Student: The target is a DUF559 domain-containing protein from Pseudomonadota: MFTPFHPDMKLKAKSLRKNMTEPEKKLWFGYLRYAKAKFLRQKPIESYIVDFYCSSKKLVIELDGDSHFLTQEAINKDLKRDKILQEKYEIKVLRFLNSEVVSNFDGVCEEIERWIK

The starting nanobody, numbered sequentially along its chain, is: EVQLVESGGGLVQPGGSLRLSCAASGRTDRIHLVGWFRQAPGQEREFVALIVWNGGTTDYSDSAKGRFTISRDNAKNTVYLQMNSLKPEDTGVYFCAAFEIRLNPKVYWGQGTQVTVSS

Modelled complex:
């Protein structure tokens, strides 16, 4: 499935891939790069860059800091993006807290596995 | 859905302590984190403390660090905020909020409980 993006996002995505957070590195190198379905890192879609994307399952995985959700602005921004991804591309967004990746890695991987099998 | 009921607010002298409770019911299996927030008259609602529902990771605002402790009773689906060394600037309505984040983020708010710290 083709997911177009704004050209400026290509440079930004490349920079983000060079500067992954520690939870992102743990999930990528510890599970996602070896998962049964293929994931890409820091995938630009439209004006957004998603953390991990699997085109065969139409699945985005996002990692967020524990404090990310504490403002209505952040919640509204996430909902707007998710609506666009769902309506235009039938993409589901599966979110985990950074602390879940750090402290319950196996549980995170098991949940993702249920979505990709 | 998730329902939240706060309790434990009241009037206390500076330097005193209060323990707030936030009892969660309904689809508590969907809760991923709980936060305490407060709002003083004429001010915007501000973050105080959070706890990740499973695993118990906590974080605090600068004003809460060292004085407040957030905790969870797994058996009762209840989150507590222990507030020590209270100051007049801690006065406000304290709200708990539960966050469902896995799919389509949602926030559920309690009705709030009043905390008044005055001499």
């Amino acid at each position: 499935m083709f997911t177009p993006f704004h050209p400026d996002m290509k440079l930004k995505a490349k920079s983000l891939r060079k500067n992954m957070t520690e939870p992102e590195k743990k999930l990528w190198f510890g599970y996602l790069r070896y998962a049964k379905a293929k994931f890409l890192r820091q995938k630009p879609i439209e004006s957004y860059i998603v953390d991990f994307y699997c085109s065969s399952k139409k699945l985005v995985i996002e990692l967020d800091g524990d404090s990310h959700f504490l403002t209505q602005e952040a919640i509204n921004k996430d909902l707007k993006r998710d609506k666009i991804l769902q309506e235009k591309y039938e993409i589901k967004v599966l979110r985990f807290l950074n602390s879940e990746v750090v402290s319950n890695f196996d549980g995170v991987c098991e949940e993702i596995e249920r979505w990709i099998k | 859905e998730v329902q939240l009921v706060e309790s434990g607010g009241g009037l206390v002298q500076p330097g005193g302590s209060l323990r707030l409770s936030c009892a969660a019911s309904g689809r508590t299996d969907r809760i991923h984190l709980v936060g305490w927030f407060r709002q003083a008259p004429g001010q915007e609602r501000e973050f105080v403390a959070l706890i990740v529902w499973n695993g118990g990771t906590t974080d605090y605002s600068d004003s809460a660090k060292g004085r407040f402790t957030i905790s969870r009773d797994n058996a009762k689906n209840t989150v507590y905020l222990q507030m020590n060394s209270l100051k007049p600037e801690d006065t406000g309505v304290y709200f708990c909020a539960a966050f469902e984040i896995r799919l389509n983020p949602k926030v559920y708010w309690g009705q709030g409980t009043q905390v008044t710290v005055s001499s």

Tutor: Every structure and outcome here is a computed prediction, not a laboratory measurement.

Student: What does R102K+L103F do?

Tutor: It is predicted to weaken binding greatly. In CDR3, Arg102 forms salt bridges with target Glu100 and Glu111, hydrogen-bonds to the Arg95 backbone and lies against Leu94 and Phe96. Lysine keeps the charge but only the Leu94 contact, so charge alone seems insufficient. Phe103 stays on target Trp115 while trading Leu94 for Lys92.

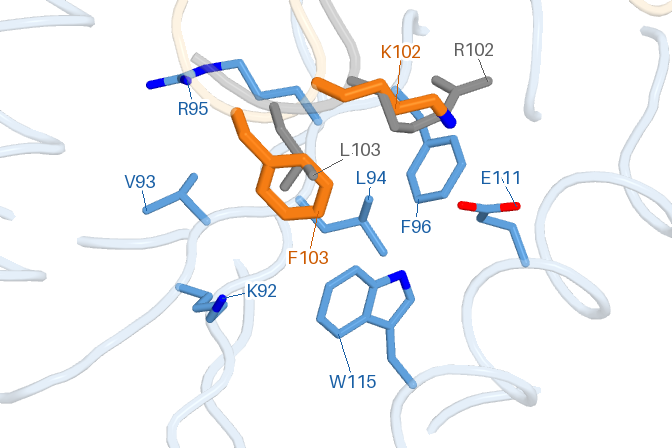
R102K+L103F near target Leu94, Arg95, Glu111 and Trp115, with old side chains gray, new ones orange and target residues blue. The close-ups each come from a single predicted structure, whose polar contacts are dashed; the text follows the consensus of the predictions, so the two can differ.

Student: And L33Q+I101M?

Tutor: This mutant comes out far behind in the prediction, with no reliable placement on the target. Leu33 in CDR1 and Ile101 in CDR3 share target Leu97, and Ile101 also touches Phe69, Arg95 and Phe96. A polar amide and a more flexible chain may suit this largely hydrophobic patch poorly.

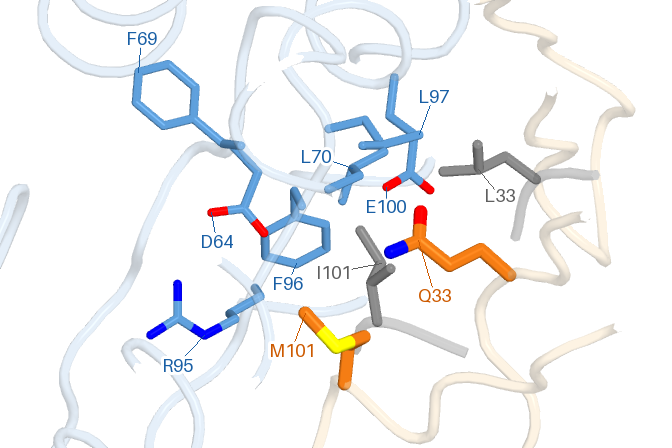
L33Q+I101M near target Phe69, Phe96 and Leu97.

Student: What about L50Y+V107R?

Tutor: The pair is predicted to improve binding and becomes the current lead. In CDR2, Leu50 rests against target Asp66 and Ser67; tyrosine hydrogen-bonds to Asp66 and reaches Leu70. In CDR3, Val107 touches target Ile75, whereas arginine contacts and hydrogen-bonds to Gln72. Both supply a donor to a polar neighbour, and either could explain the gain.

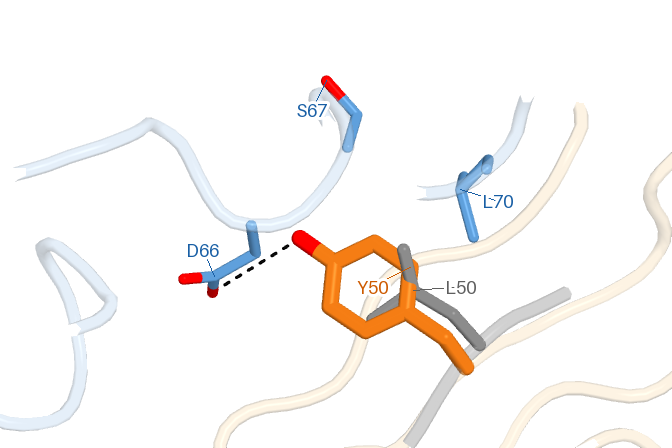
L50Y beside target Asp66, Ser67 and Leu70.

Student: How does G55L+F99I compare with that lead?

Tutor: It is a better predicted binder, so both swaps carry forward. Gly55 in CDR2 only grazes target Ser103, but leucine covers Ser99, Glu100 and Ser103. In CDR3, Ile99 keeps target Phe69 while giving up phenylalanine's contacts with Leu70 and Ile75. Binder Leu33 now reaches Phe69 too. The added coverage may outweigh the losses.

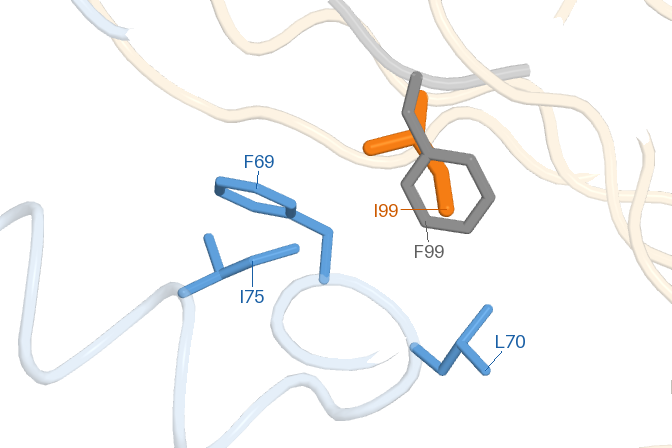
F99I beside target Phe69, Leu70 and Ile75.

Student: What happens with L55Y+L103N?

Tutor: Predicted binding weakens. Tyr55 leaves target Ser99 but gains a hydrogen bond to target Asn104. Asn103 merely brushes target Leu94 and Trp115, where leucine sits snugly, and binder Arg102 loses Glu111. A small amide is plausibly a poor partner for those hydrophobic side chains.

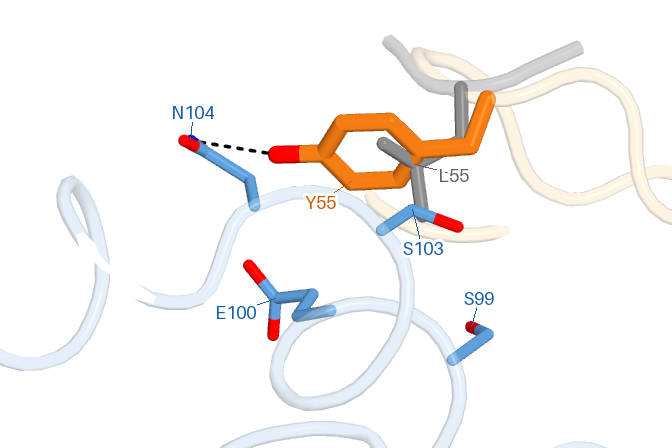
L55Y near target Ser99, Glu100, Ser103 and Asn104.

Student: And Y50I+R102N?

Tutor: It is a much poorer predicted binder. Ile50 cannot hydrogen-bond to target Asp66 and hardly reaches Leu70. Asn102 keeps a hydrogen bond to the target's Arg95 backbone but loses arginine's packing and both salt bridges. Both replacements look too short for these jobs.

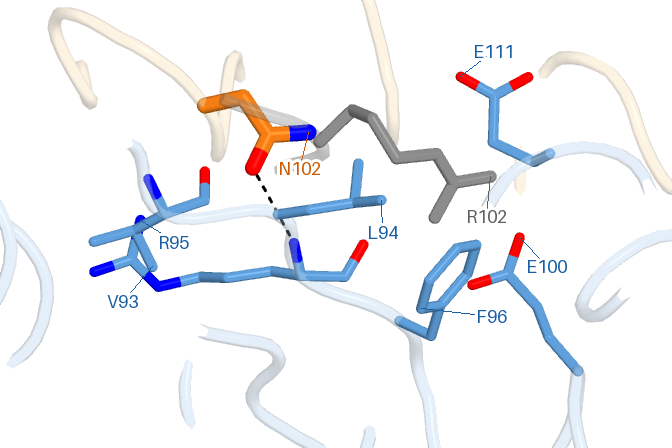
R102N near target Arg95, Phe96, Glu100 and Glu111.

Student: What does I101Y+P105Q give?

Tutor: The prediction puts it far behind the current lead. Tyr101 adds a hydrogen bond to the target's Leu97 backbone but leaves Phe69. CDR3's Pro105 touches target Phe69, Ile75 and Arg95, and glutamine retains only Arg95. Both positions thus let go of Phe69, which a new hydrogen bond apparently cannot offset.

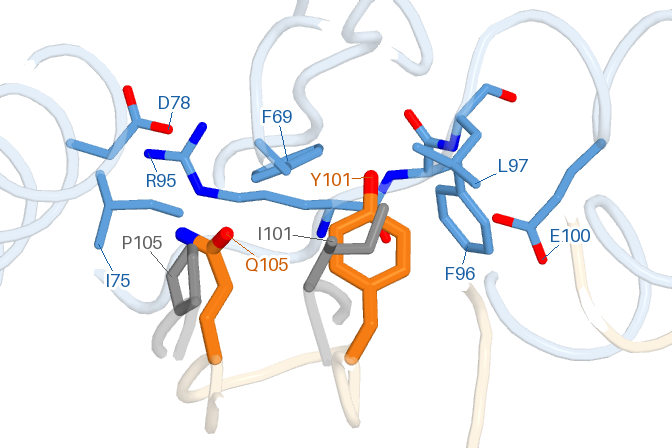
I101Y+P105Q near target Phe69, Ile75, Arg95 and Leu97.

Student: How about H32N+R102W?

Tutor: These swaps are predicted to impair binding severely. Asn32 in CDR1 hydrogen-bonds to target Glu100, which histidine scarcely touches. Trp102 also bonds to Glu100 and keeps the backbone pairing with Arg95, but loses Leu94 and the salt bridges. Neutral donors may be weak substitutes for arginine beside these acids.

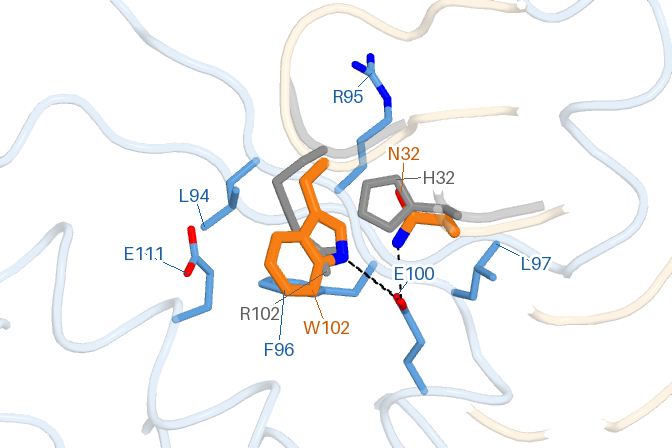
H32N+R102W near target Arg95, Leu97, Glu100 and Glu111.

Student: And L33G+P105I?

Tutor: Predicted binding falls sharply. Glycine has no side chain to replace Leu33 against target Asp66, Phe69 and Leu97, and binder Tyr50 loses its hydrogen bond to Asp66. Ile105 keeps proline's partners and adds target Asp78 and Leu79. The gap at 33 could be responsible, as could losing proline's restraint on the loop.

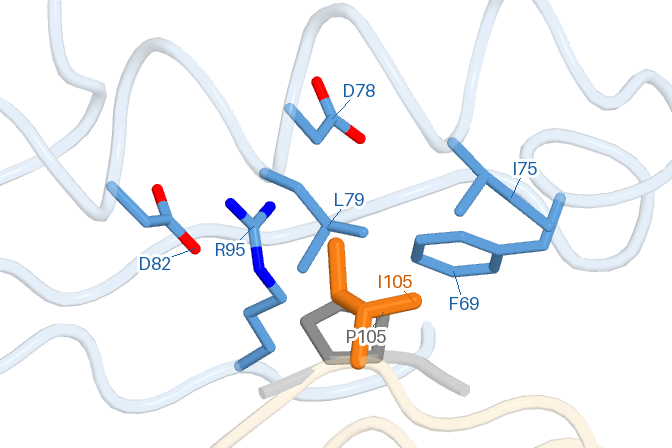
P105I near target Phe69, Ile75, Asp78 and Leu79.

Student: What follows from I99M+R102E?

Tutor: It is a far poorer predicted binder, with no dependable bound structure to inspect. Glu102 would put a negative charge near target Glu100 and Glu111, so repulsion is a reasonable guess. The effect of exchanging Ile99, on target Phe69, for methionine cannot be separated out.

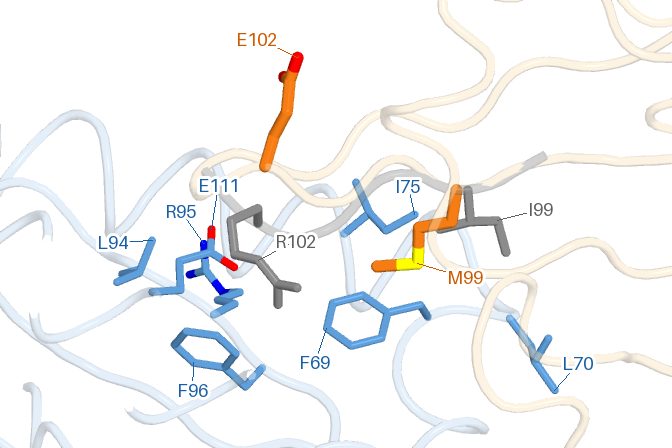
I99M+R102E laid onto the earlier design's pose, near target Phe69, Arg95 and Glu111.

Student: What about Y50H+R102F?

Tutor: A large drop in binding is predicted. His50 preserves tyrosine's contacts, including the hydrogen bond to target Asp66. Phe102 keeps the packing and backbone pairing, even adding target Trp115, but cannot form salt bridges or a side-chain hydrogen bond to the Arg95 backbone. That suggests arginine's polar tip matters, though histidine may have its own cost.

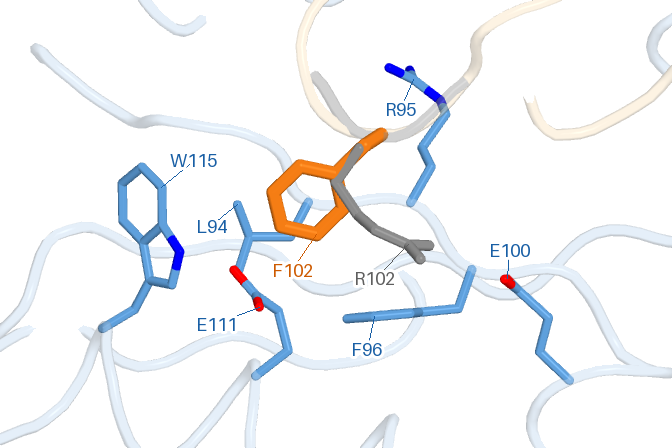
R102F near target Leu94, Phe96, Glu100, Glu111 and Trp115.

Student: And L33S+N104A?

Tutor: This one trails far behind in the prediction. In CDR3, Ala104 only skims target Leu79, just as asparagine does. Ser33 holds none of leucine's contacts, and binder Tyr50 again loses its bond to target Asp66. As with glycine, a small residue probably leaves target Phe69 and Leu97 poorly covered.

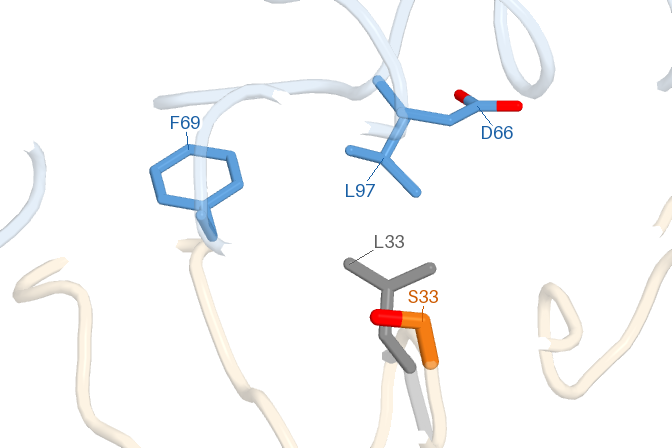
L33S beside target Asp66, Phe69 and Leu97.

Student: How does I101W+P105R fare?

Tutor: It is predicted to weaken binding drastically, and no trustworthy arrangement emerges. Ile101 and Pro105 both lie against target Phe69 and Arg95. Tryptophan may crowd that space, while arginine would bring a positive charge near Arg95, but both explanations are conjecture.

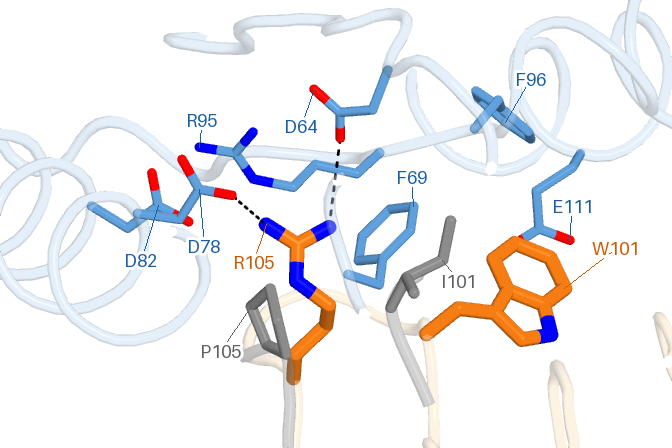
I101W+P105R near target Phe69, Arg95 and Phe96.

Student: What does L33I+V52F do?

Tutor: The mutant is a much poorer predicted binder. Ile33 keeps target Phe69 but loses Asp66 and Leu97. Phe52 in CDR2 takes up those two, which valine only grazes. Meanwhile, binder Tyr50 loses its hydrogen bond and framework Phe37 leaves target Leu70. Altered branching or added bulk may disturb the neighbouring fit.

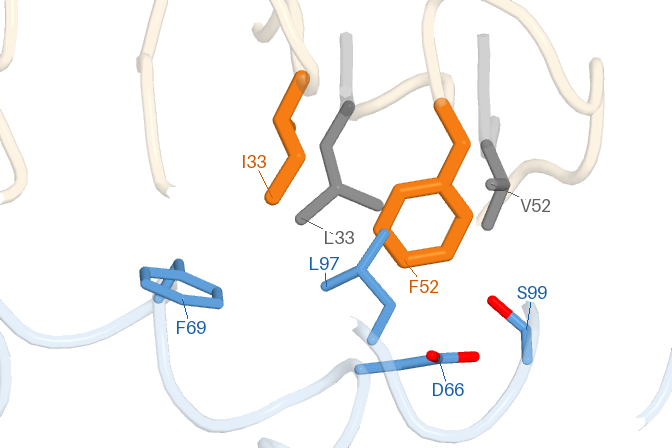
L33I+V52F near target Asp66, Phe69 and Leu97.

Student: And H32T+N104W?

Tutor: It is predicted to strengthen binding and becomes the current lead. Thr32 settles against target Leu97, which histidine only brushes. Trp104 goes well beyond asparagine's glancing contact, lying along target Leu79, Asp82, Lys83 and Gln86. Its broad ring plausibly suits this helix face, though either swap may contribute. Binder Arg102 loses its salt bridge to target Glu111, so that bridge appears dispensable.

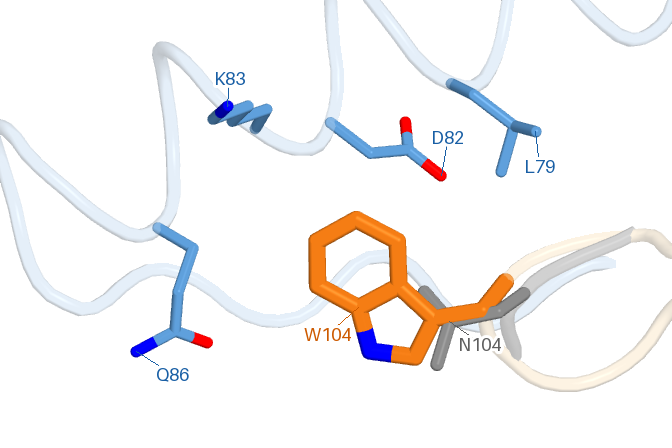
N104W beside target Leu79, Asp82, Lys83 and Gln86.

Student: What happens with L55N+P105L?

Tutor: Binding is predicted to suffer badly. Asn55 exchanges leucine's packing for hydrogen bonds to target Ser103 and the Ser99 backbone. Leu105 gains target Asp78 and Leu79 but leaves Arg95, while binder Trp104 loses Leu79 and Asp82. Replacing proline may shift the loop and unseat its neighbour.

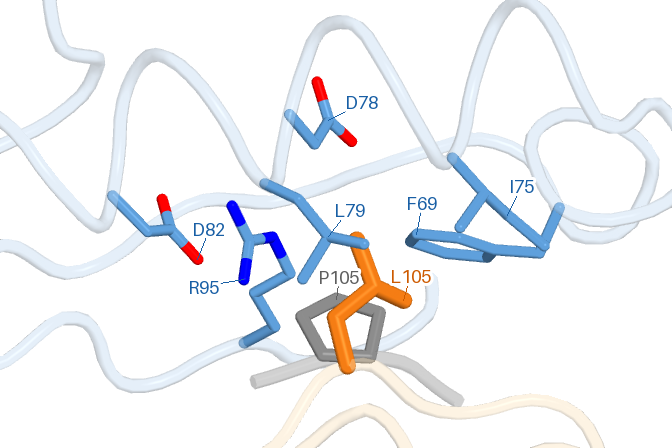
P105L near target Ile75, Asp78, Leu79 and Arg95.

Student: What about W104N+R107V?

Tutor: It comes out behind in the prediction. Both swaps restore starting residues. Asn104 gives up most of tryptophan's hold on the helix. Val107 keeps target Ile75 but loses arginine's packing on Thr71 and Gln72 and its hydrogen bonds to Gln72 and the Leu70 backbone. At least one of the larger residues evidently helps.

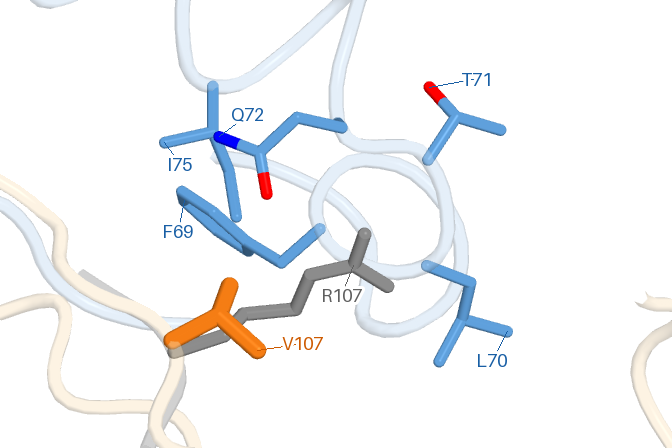
R107V near target Leu70, Thr71, Gln72 and Ile75.

Student: And Y50S+R102V?

Tutor: The predicted loss of binding is large. Ser50 no longer reaches target Asp66 and scarcely meets Leu70. Val102 retains only the backbone pairing with target Arg95, losing Leu94, Phe96 and the Glu100 salt bridge. Both side chains seem too small to span these gaps.

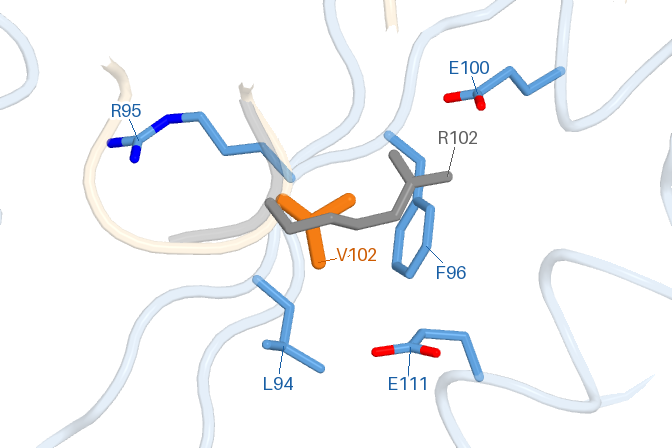
R102V near target Leu94, Arg95, Phe96 and Glu100.

Student: Which design is best overall?

Tutor: The one carrying H32T+L50Y+G55L+F99I+N104W+V107R. It is a far better predicted binder than the start, and its interface is modelled with confidence.

Its sequence is: EVQLVESGGGLVQPGGSLRLSCAASGRTDRITLVGWFRQAPGQEREFVAYIVWNLGTTDYSDSAKGRFTISRDNAKNTVYLQMNSLKPEDTGVYFCAAIEIRLWPKRYWGQGTQVTVSS

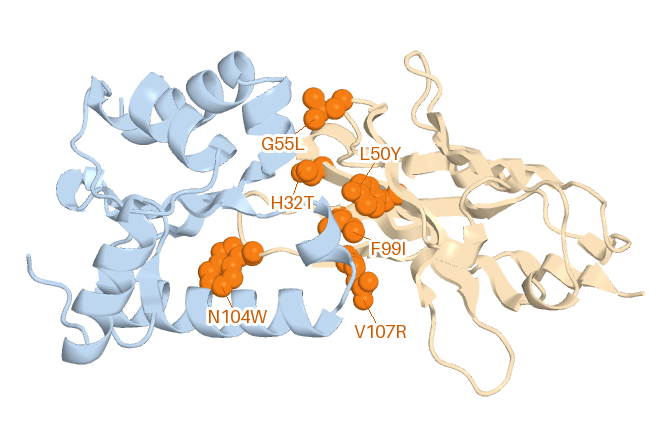
The final complex, with the target pale blue, the binder pale orange and side chains that differ from the start as orange spheres.

Student: So what does this target want from a binder?

Tutor: The predictions favor a closely fitted hydrophobic centre, with binder Leu33, Ile99, Ile101 and Pro105 around target Phe69. Leu33 and Ile101 also cover target Leu97, alongside Thr32 and Val52. Binder Leu103 meets target Leu94 and Trp115, and framework Phe37 and Phe47 meet Leu70.

At binder position 102 they favor arginine, which combines packing, hydrogen bonds to the target's Arg95 backbone and a salt bridge to Glu100. Around the centre, they favor donors with enough reach, Tyr50 for target Asp66 and Arg107 for Gln72. They also favor added coverage, from Leu55 over target Ser99, Glu100 and Ser103, and from Trp104 along the helix bearing Leu79.

They argue against shrinking binder position 33 or 50, putting large aromatics at 101, making 103 polar, or replacing Arg102 or Pro105. Since the swaps come in pairs, these preferences are inferences, firmest where several mutants agree.